# Swapping side chains in an antibody against acyl carrier protein

The target is an acyl carrier protein from Pseudomonadota: MEKHQIFSIVTENIKTVLPFLKDHKFNDSDRLVDLGANSVDRVEIVAMTLEDIALHLPLLETSSANNLGELVDFLHAKI

The starting binder is an antibody Fv: VH: EVQLLESGGGLVQPGGSLRLSCAASGFIERIPGLNWVRQAPGKGLEWVSSILPAIGLTYYADSVKGRFTISRDNSKNTLYLQMNSLRAEDTAVYYCAGPDSITEKDVWGQGTTVTVSS VL: DIQMTQSPSSLSASVGDRVTITCRSSQRITKRLNWYQQKPGKAPKLLIFVASILESGVPSRFRGSGSETDFTLTISGLQPEDSATYYCQQDFDVPFTFGGGTKVEIK

Here is the predicted structure of the unmutated complex.
Amino acid sequence: MEKHQIFSIVTENIKTVLPFLKDHKFNDSDRLVDLGANSVDRVEIVAMTLEDIALHLPLLETSSANNLGELVDFLHAKI
Amino acid sequence: EVQLLESGGGLVQPGGSLRLSCAASGFIERIPGLNWVRQAPGKGLEWVSSILPAIGLTYYADSVKGRFTISRDNSKNTLYLQMNSLRAEDTAVYYCAGPDSITEKDVWGQGTTVTVSS
Amino acid sequence: DIQMTQSPSSLSASVGDRVTITCRSSQRITKRLNWYQQKPGKAPKLLIFVASILESGVPSRFRGSGSETDFTLTISGLQPEDSATYYCQQDFDVPFTFGGGTKVEIK
């Protein structure tokens, strides 16, 4: 699975959890907190993404990622 | 802890303009999502506008869209609401608010009053 | 727009009573529902977010519940300082609409 495919999955899940972002053009430097996600939203987005890419790891391991690019890089490295 | 203080309200004629300011006592970046909420005399709360840190993320109530502009100047620790083409129904107390990202508490200003009347 | 219908519009109760306020959305909003308390002449105060999570410093007698379209704020053991107007608000999609409010008075 390529990084751009993981990025697409993450951004579609963001739009599912936060519908007001439906027209936002996402980029690697976006931070979930800057997109209006609270801590509950972040857990939901990451959990949905882990399920979609069939990756079994604790959510807490993703907490070191500071933006979407770092999150995608982390997830890609774990596949 | 960050405190918010609104200013710039006053009496204005219909069709006039005002700019509201919401000054933060600390770094306004601690409150990434900032909102304007208004309350007409004797009425309930109405969401007016929101701004998020990512570029281009501004949102408006239909009743103010095209007339009001929300903006933020981090170097001045200030949120603004530029209000143009004011109408009598814009008469309200205007609050700024948002969650402090460090304390995780919701922060509200005390409000500033806008009166639109001839 | 998502409409938020709050009921009742007002109620009167005694100290120690259990009070229930309901909020219904015109479409599904998951759990993205906030409850605010407002006293006369003051800014609103957030009590509950994500339908059921208490804001820091809010007394445990306040409880939020519900999801999707039907939400409830419950005050168990009403206190004199709980006399206020209560508002629900959805933050699922713009515009982030408020309910019409519920005025709670102490008998």

Numbering runs sequentially along each chain. Antibody residues are marked heavy or light, and unmarked residues belong to the target.

The site combines a largely hydrophobic loop, carrying P19, F20 and L21, with helical stretches that include D34, L35, V40 and D41. Both antibody chains meet F20. The heavy chain also covers D34 and L35, while the light chain reaches V40 and D41. All structures here are modeled, so read every effect on binding as a prediction, not a measurement.

Each mutant is compared with the parent sequence, the best design up to that point.

## Light R to K at position 32

Does it matter which positive residue sits here? The lysine mutant is predicted to bind more tightly and becomes the parent sequence. Both side chains form a salt bridge with D41, but heavy L52 now also meets F20. Lysine may let the interface settle more comfortably.

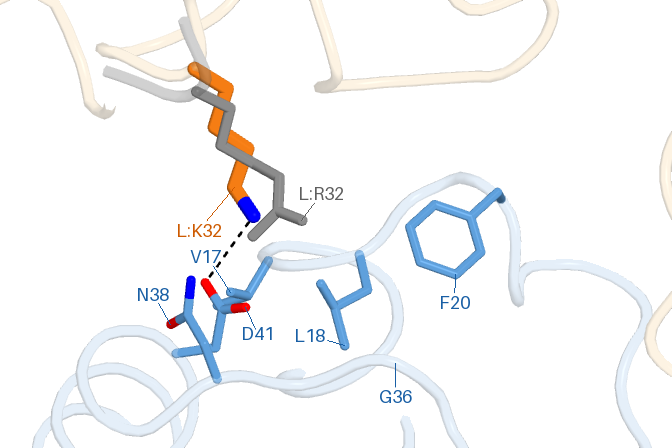
Light R to K at position 32 near V17 and D41, with old side chain gray, new orange and target blue. Here and below, any dashes link polar atoms that lie close in one sampled model; the text goes by what most predictions agree on, which may be fewer bonds.

## Heavy P to N at position 53

What if asparagine replaces this proline? The ranking holds steady, and the parent sequence stays. Contact with D34 fades, perhaps offset as heavy L52 reaches L35 and heavy E104 engages S39 and R42.

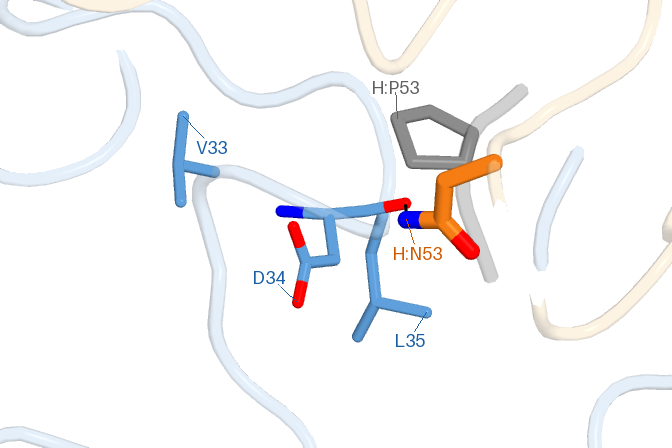
Heavy P to N at position 53, beside V33, D34 and L35.

## Light K to W at position 32

Can an aromatic ring stand in for lysine? This mutant ranks far lower and is dropped. The model cannot place it reliably, but neutral tryptophan could not keep the salt bridge to D41.

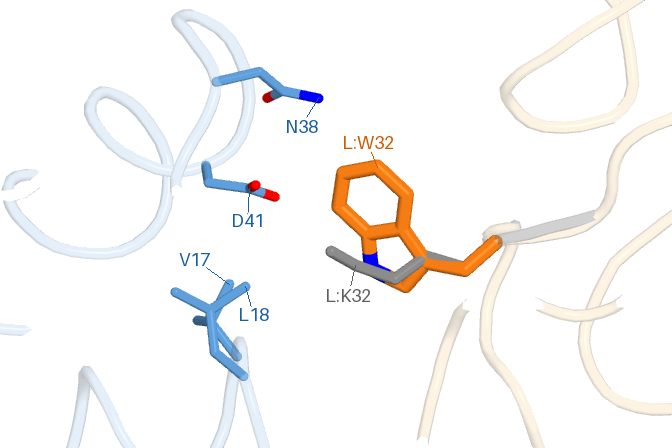
Light K to W at position 32, overlaid on the earlier pose near V17 and D41.

## Heavy G to M at position 33 and L to P at position 34

How do neighboring swaps in the first heavy loop fare? The mutant is expected to be a much stronger binder, and both swaps enter the parent sequence. Heavy M33 rests against F20, where glycine had no lasting contact. Heavy position 34 has no stable partner before or after, though proline may shape the loop.

Elsewhere, heavy L52 gains L35, heavy E104 hydrogen-bonds to S39, and light K32 bonds to the V17 backbone. Covering more of F20 plausibly helps, but neither swap can be credited alone.

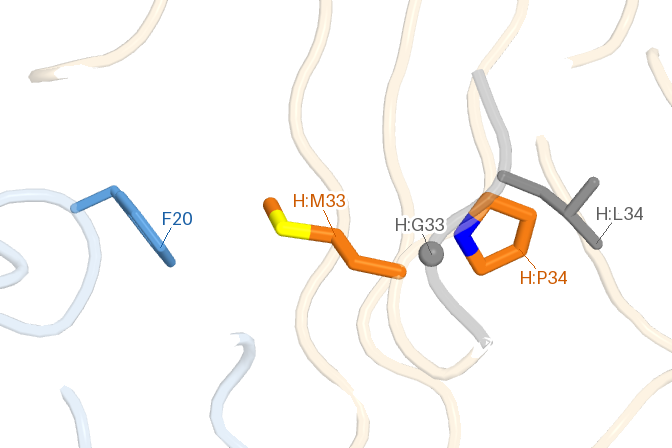
Heavy G to M at position 33 and L to P at position 34, with F20.

## Heavy Y to V at position 59 and light I to V at position 53

What does a valine in each chain do? The mutant is predicted to bind far more weakly and is discarded. Heavy Y59 lay against F20 and hydrogen-bonded to its backbone, and valine does neither. Light I53 loses only a glancing touch on V40, so the missing tyrosine is the likelier cause, though the pairing leaves this unproven.

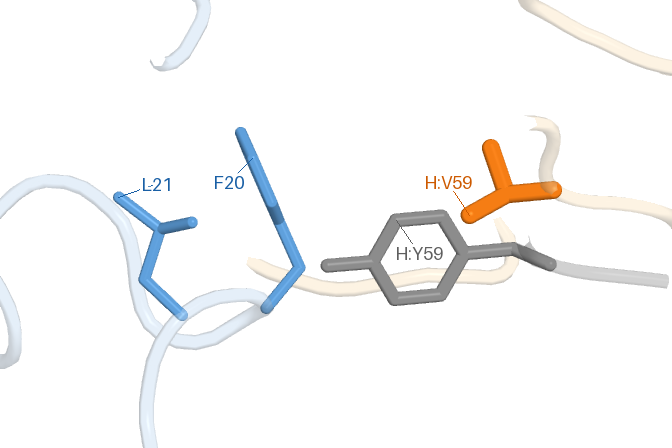
Heavy Y to V at position 59, beside F20 and L21.

## Heavy I to V at position 55 and L to Y at position 57

What if one side chain shrinks while another grows? The mutant performs comparably in silico, and neither swap is kept. Heavy V55 preserves contact with H24 and L35. Heavy Y57 leans on and hydrogen-bonds to H24, which leucine only grazed, yet this brings no net gain.

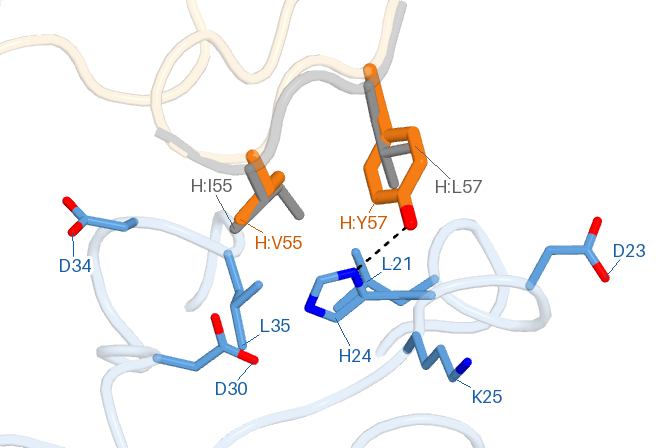
Heavy I to V at position 55 and L to Y at position 57, near H24 and L35.

## Heavy A to G at position 54

Does this methyl group matter? Predicted binding is about the same, so alanine stays. Glycine gives up most of the contact with D34, suggesting that it contributes little.

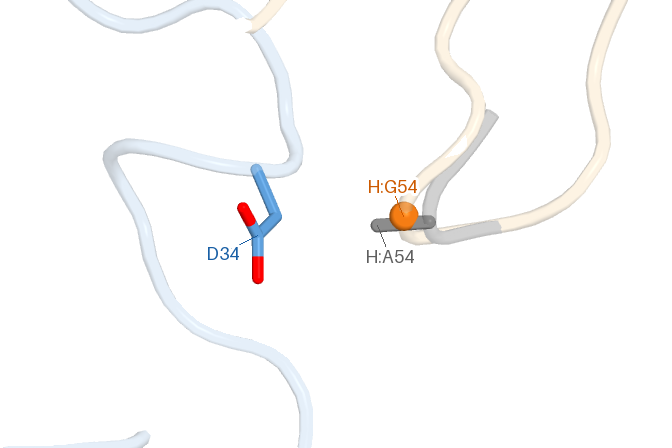
Heavy A to G at position 54, beside D34.

## Light K to W at position 32, revisited

Does tryptophan behave differently in the current parent sequence? Again it heavily underperforms in silico and is dropped. In a shifted pose, it lies against V17 and keeps the backbone hydrogen bond there, but the D41 salt bridge is gone. The added packing seems a poor substitute for charge.

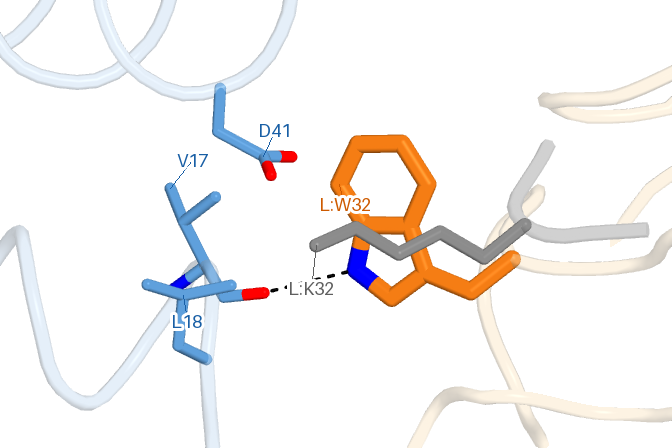
Light K to W at position 32, near V17, L18 and D41.

## Light V to F at position 94

What comes of a larger hydrophobic residue here? The mutant ranks about level and is not adopted. Phenylalanine contacts F20 as valine did, while heavy M33 loses its hold on that ring, possibly because space is limited.

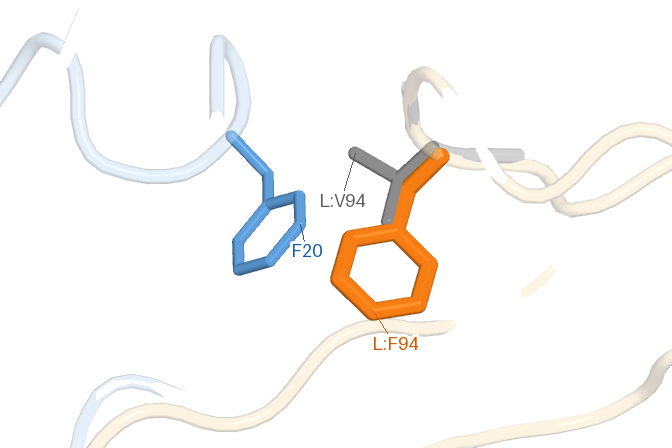
Light V to F at position 94, beside F20.

## Heavy A to R at position 54 and E to S at position 104

How does a more positive heavy chain fare? It is less likely to bind, by the model, and is set aside. Heavy R54 still touches D34 but sits near the target's R31, inviting repulsion. Serine loses heavy E104's hydrogen bonds to S39 and salt bridge to R42. Either swap could be responsible.

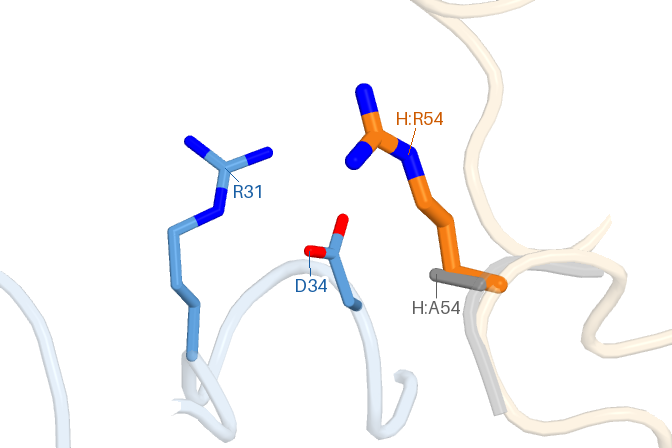
Heavy A to R at position 54, near R31 and D34.

## Light D to L at position 93

Can leucine take over from aspartate? Expected binding is similar, and the parent sequence stands. Contact with P19 survives, while aspartate's hydrogen bond to the F20 backbone and light V94's contact with F20 disappear at little apparent cost.

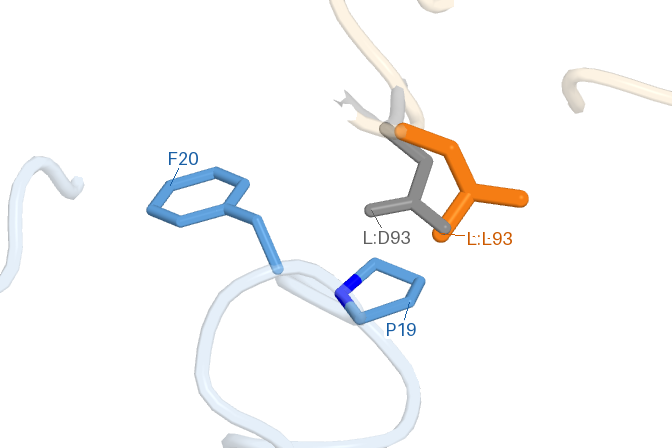
Light D to L at position 93, beside P19 and F20.

## Heavy A to H at position 54

What about histidine in place of alanine? This mutant is expected to be a weaker binder and is not kept. Both residues sit against D34, so the contacts do not explain the drop. Extra bulk is one possibility.

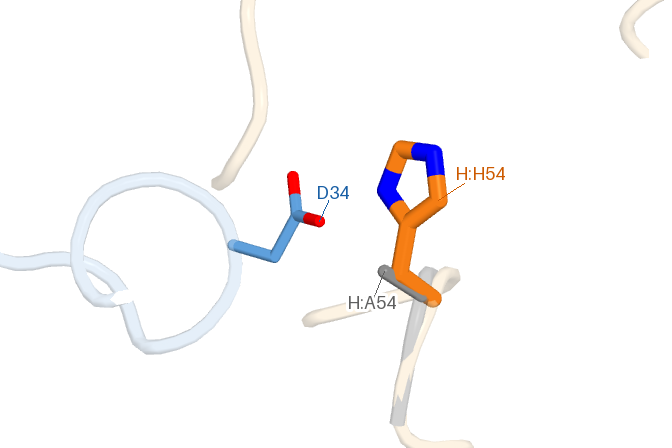
Heavy A to H at position 54, beside D34.

## Light K to N at position 32

Will a smaller polar residue serve here? The mutant ranks much lower, so lysine remains. The antibody adopts another pose, with asparagine bonding to the G36 backbone and touching N38 instead of engaging V17 and D41. Since small and large neutral residues both fare poorly, lost charge is the likely common cause.

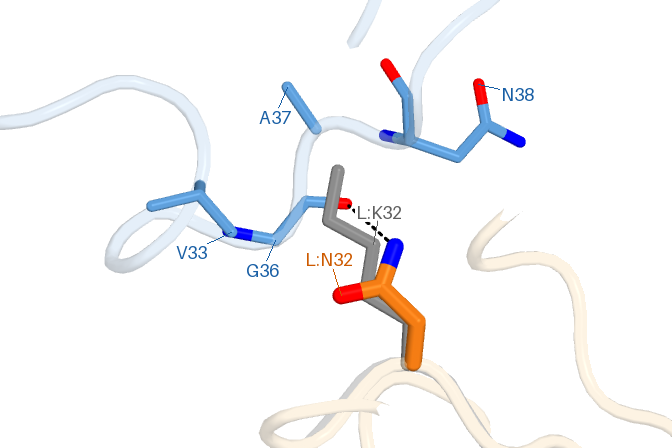
Light K to N at position 32 near G36 and N38, with the old binder overlaid on the new pose.

## Heavy L to I at position 52 and light I to K at position 53

What follows from moving a branch and adding a charge? The ranking hardly moves, and neither swap carries forward. Heavy I52 retains F20 and L35, and light K53 settles onto V40, previously just brushed. Heavy P32 gains D34 and heavy M33 gains G36, while heavy A54 loses D34.

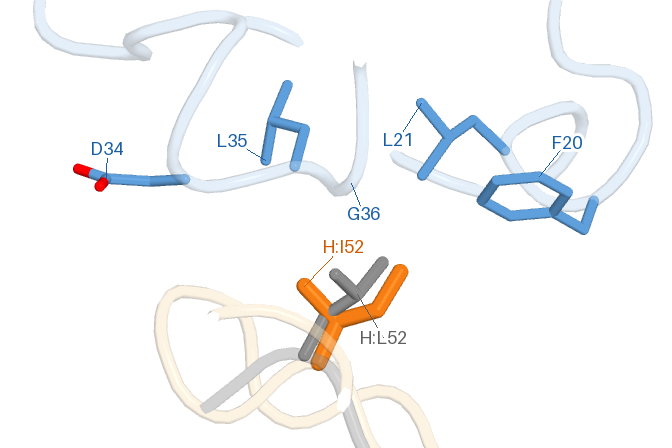
Heavy L to I at position 52, near F20 and L35.

## Heavy L to N at position 57 and E to T at position 104

How do two small polar replacements perform? The mutant is about as likely to bind, by the model, and the parent sequence stays. Heavy N57, like leucine, only skims the target. Threonine gives up the bonds to S39 and R42, suggesting they are dispensable unless asparagine compensates.

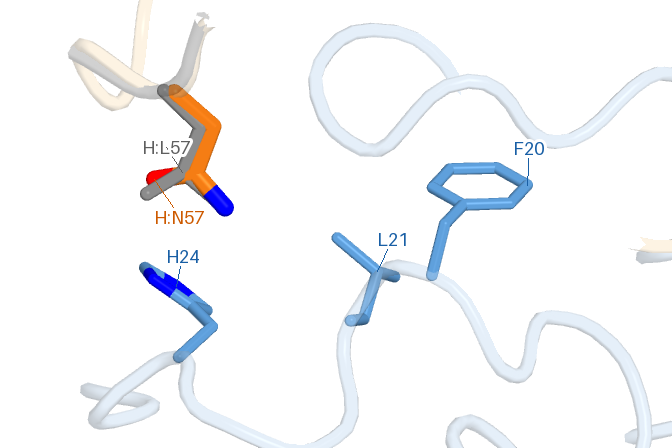
Heavy L to N at position 57, near F20, L21 and H24.

## Heavy I to L at position 55

Does branching matter at this spot? Predicted binding is essentially unchanged, so isoleucine is retained. Leucine covers H24 and L35 just as isoleucine and valine do, which points to a forgiving hydrophobic contact.

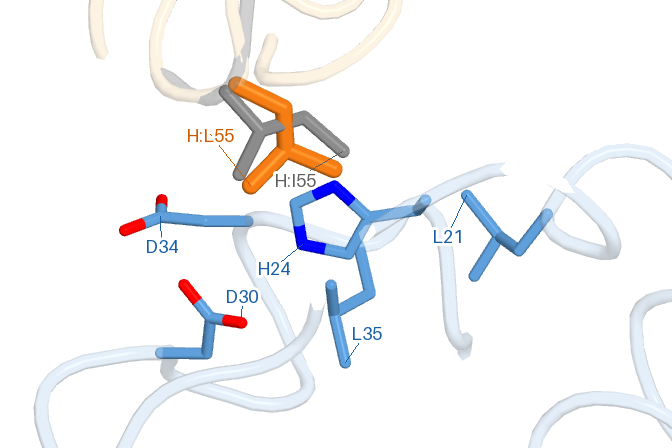
Heavy I to L at position 55, near H24 and L35.

## Heavy L to G at position 52

What happens without this side chain? The mutant is predicted to bind much more weakly and is rejected. Leucine spanned F20 and L35, whereas glycine merely grazes E44 in a different pose. Lost hydrophobic packing, perhaps with a looser loop, probably unseats the antibody.

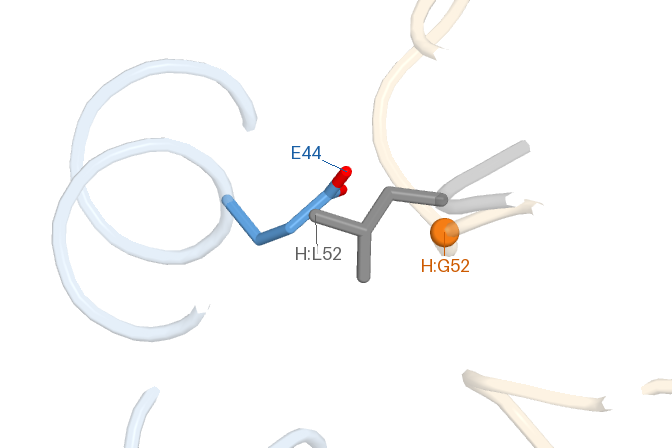
Heavy L to G at position 52 near E44, with the old binder overlaid on the new pose.

## Light F to S at position 96

Can serine replace this aromatic ring? The mutant ranks alongside the parent sequence and does not replace it. Phenylalanine's contact with F20 vanishes, so not every neighbor of F20 appears equally important.

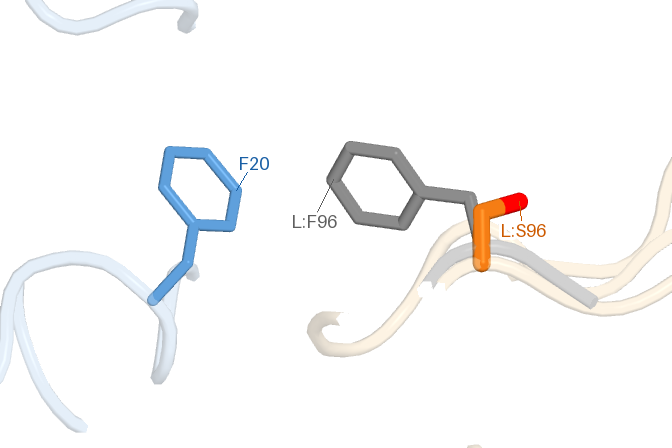
Light F to S at position 96, beside F20.

## The best design and what the target wants

The best design overall is: VH: EVQLLESGGGLVQPGGSLRLSCAASGFIERIPMPNWVRQAPGKGLEWVSSILPAIGLTYYADSVKGRFTISRDNSKNTLYLQMNSLRAEDTAVYYCAGPDSITEKDVWGQGTTVTVSS VL: DIQMTQSPSSLSASVGDRVTITCRSSQRITKKLNWYQQKPGKAPKLLIFVASILESGVPSRFRGSGSETDFTLTISGLQPEDSATYYCQQDFDVPFTFGGGTKVEIK

It combines light R to K at position 32 with heavy G to M at position 33 and L to P at position 34. It ranks far higher than the start, and its interface is modeled with confidence.

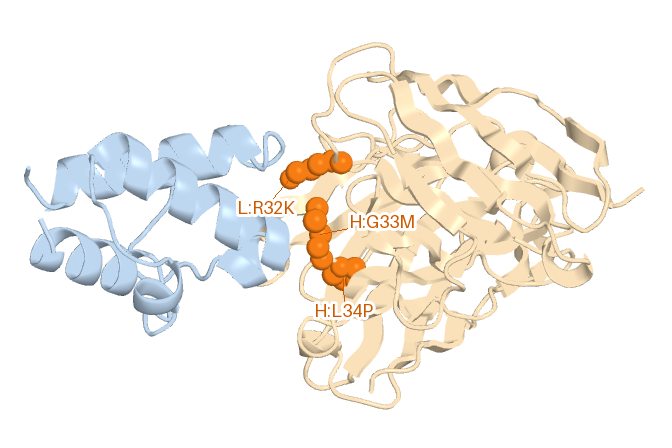
The final complex, with the target pale blue, the binder pale orange and side chains that differ from the start as orange spheres.

The predictions favor hydrophobic cover around F20 and a positive charge facing D41. That means lysine at light 32, a branched hydrophobic residue at heavy 52 spanning F20 and L35, and probably tyrosine at heavy 59 to hold both F20 and its backbone. Methionine and proline at heavy 33 and 34 are favored as a pair.

Heavy 53, 55 and 57 and light 93, 94 and 96 tolerate the replacements tried, and extra contacts alone do not ensure a higher rank. The predictions argue against neutral residues at light 32, glycine at heavy 52 and, more tentatively, a small side chain at heavy 59 or a bulky one at heavy 54.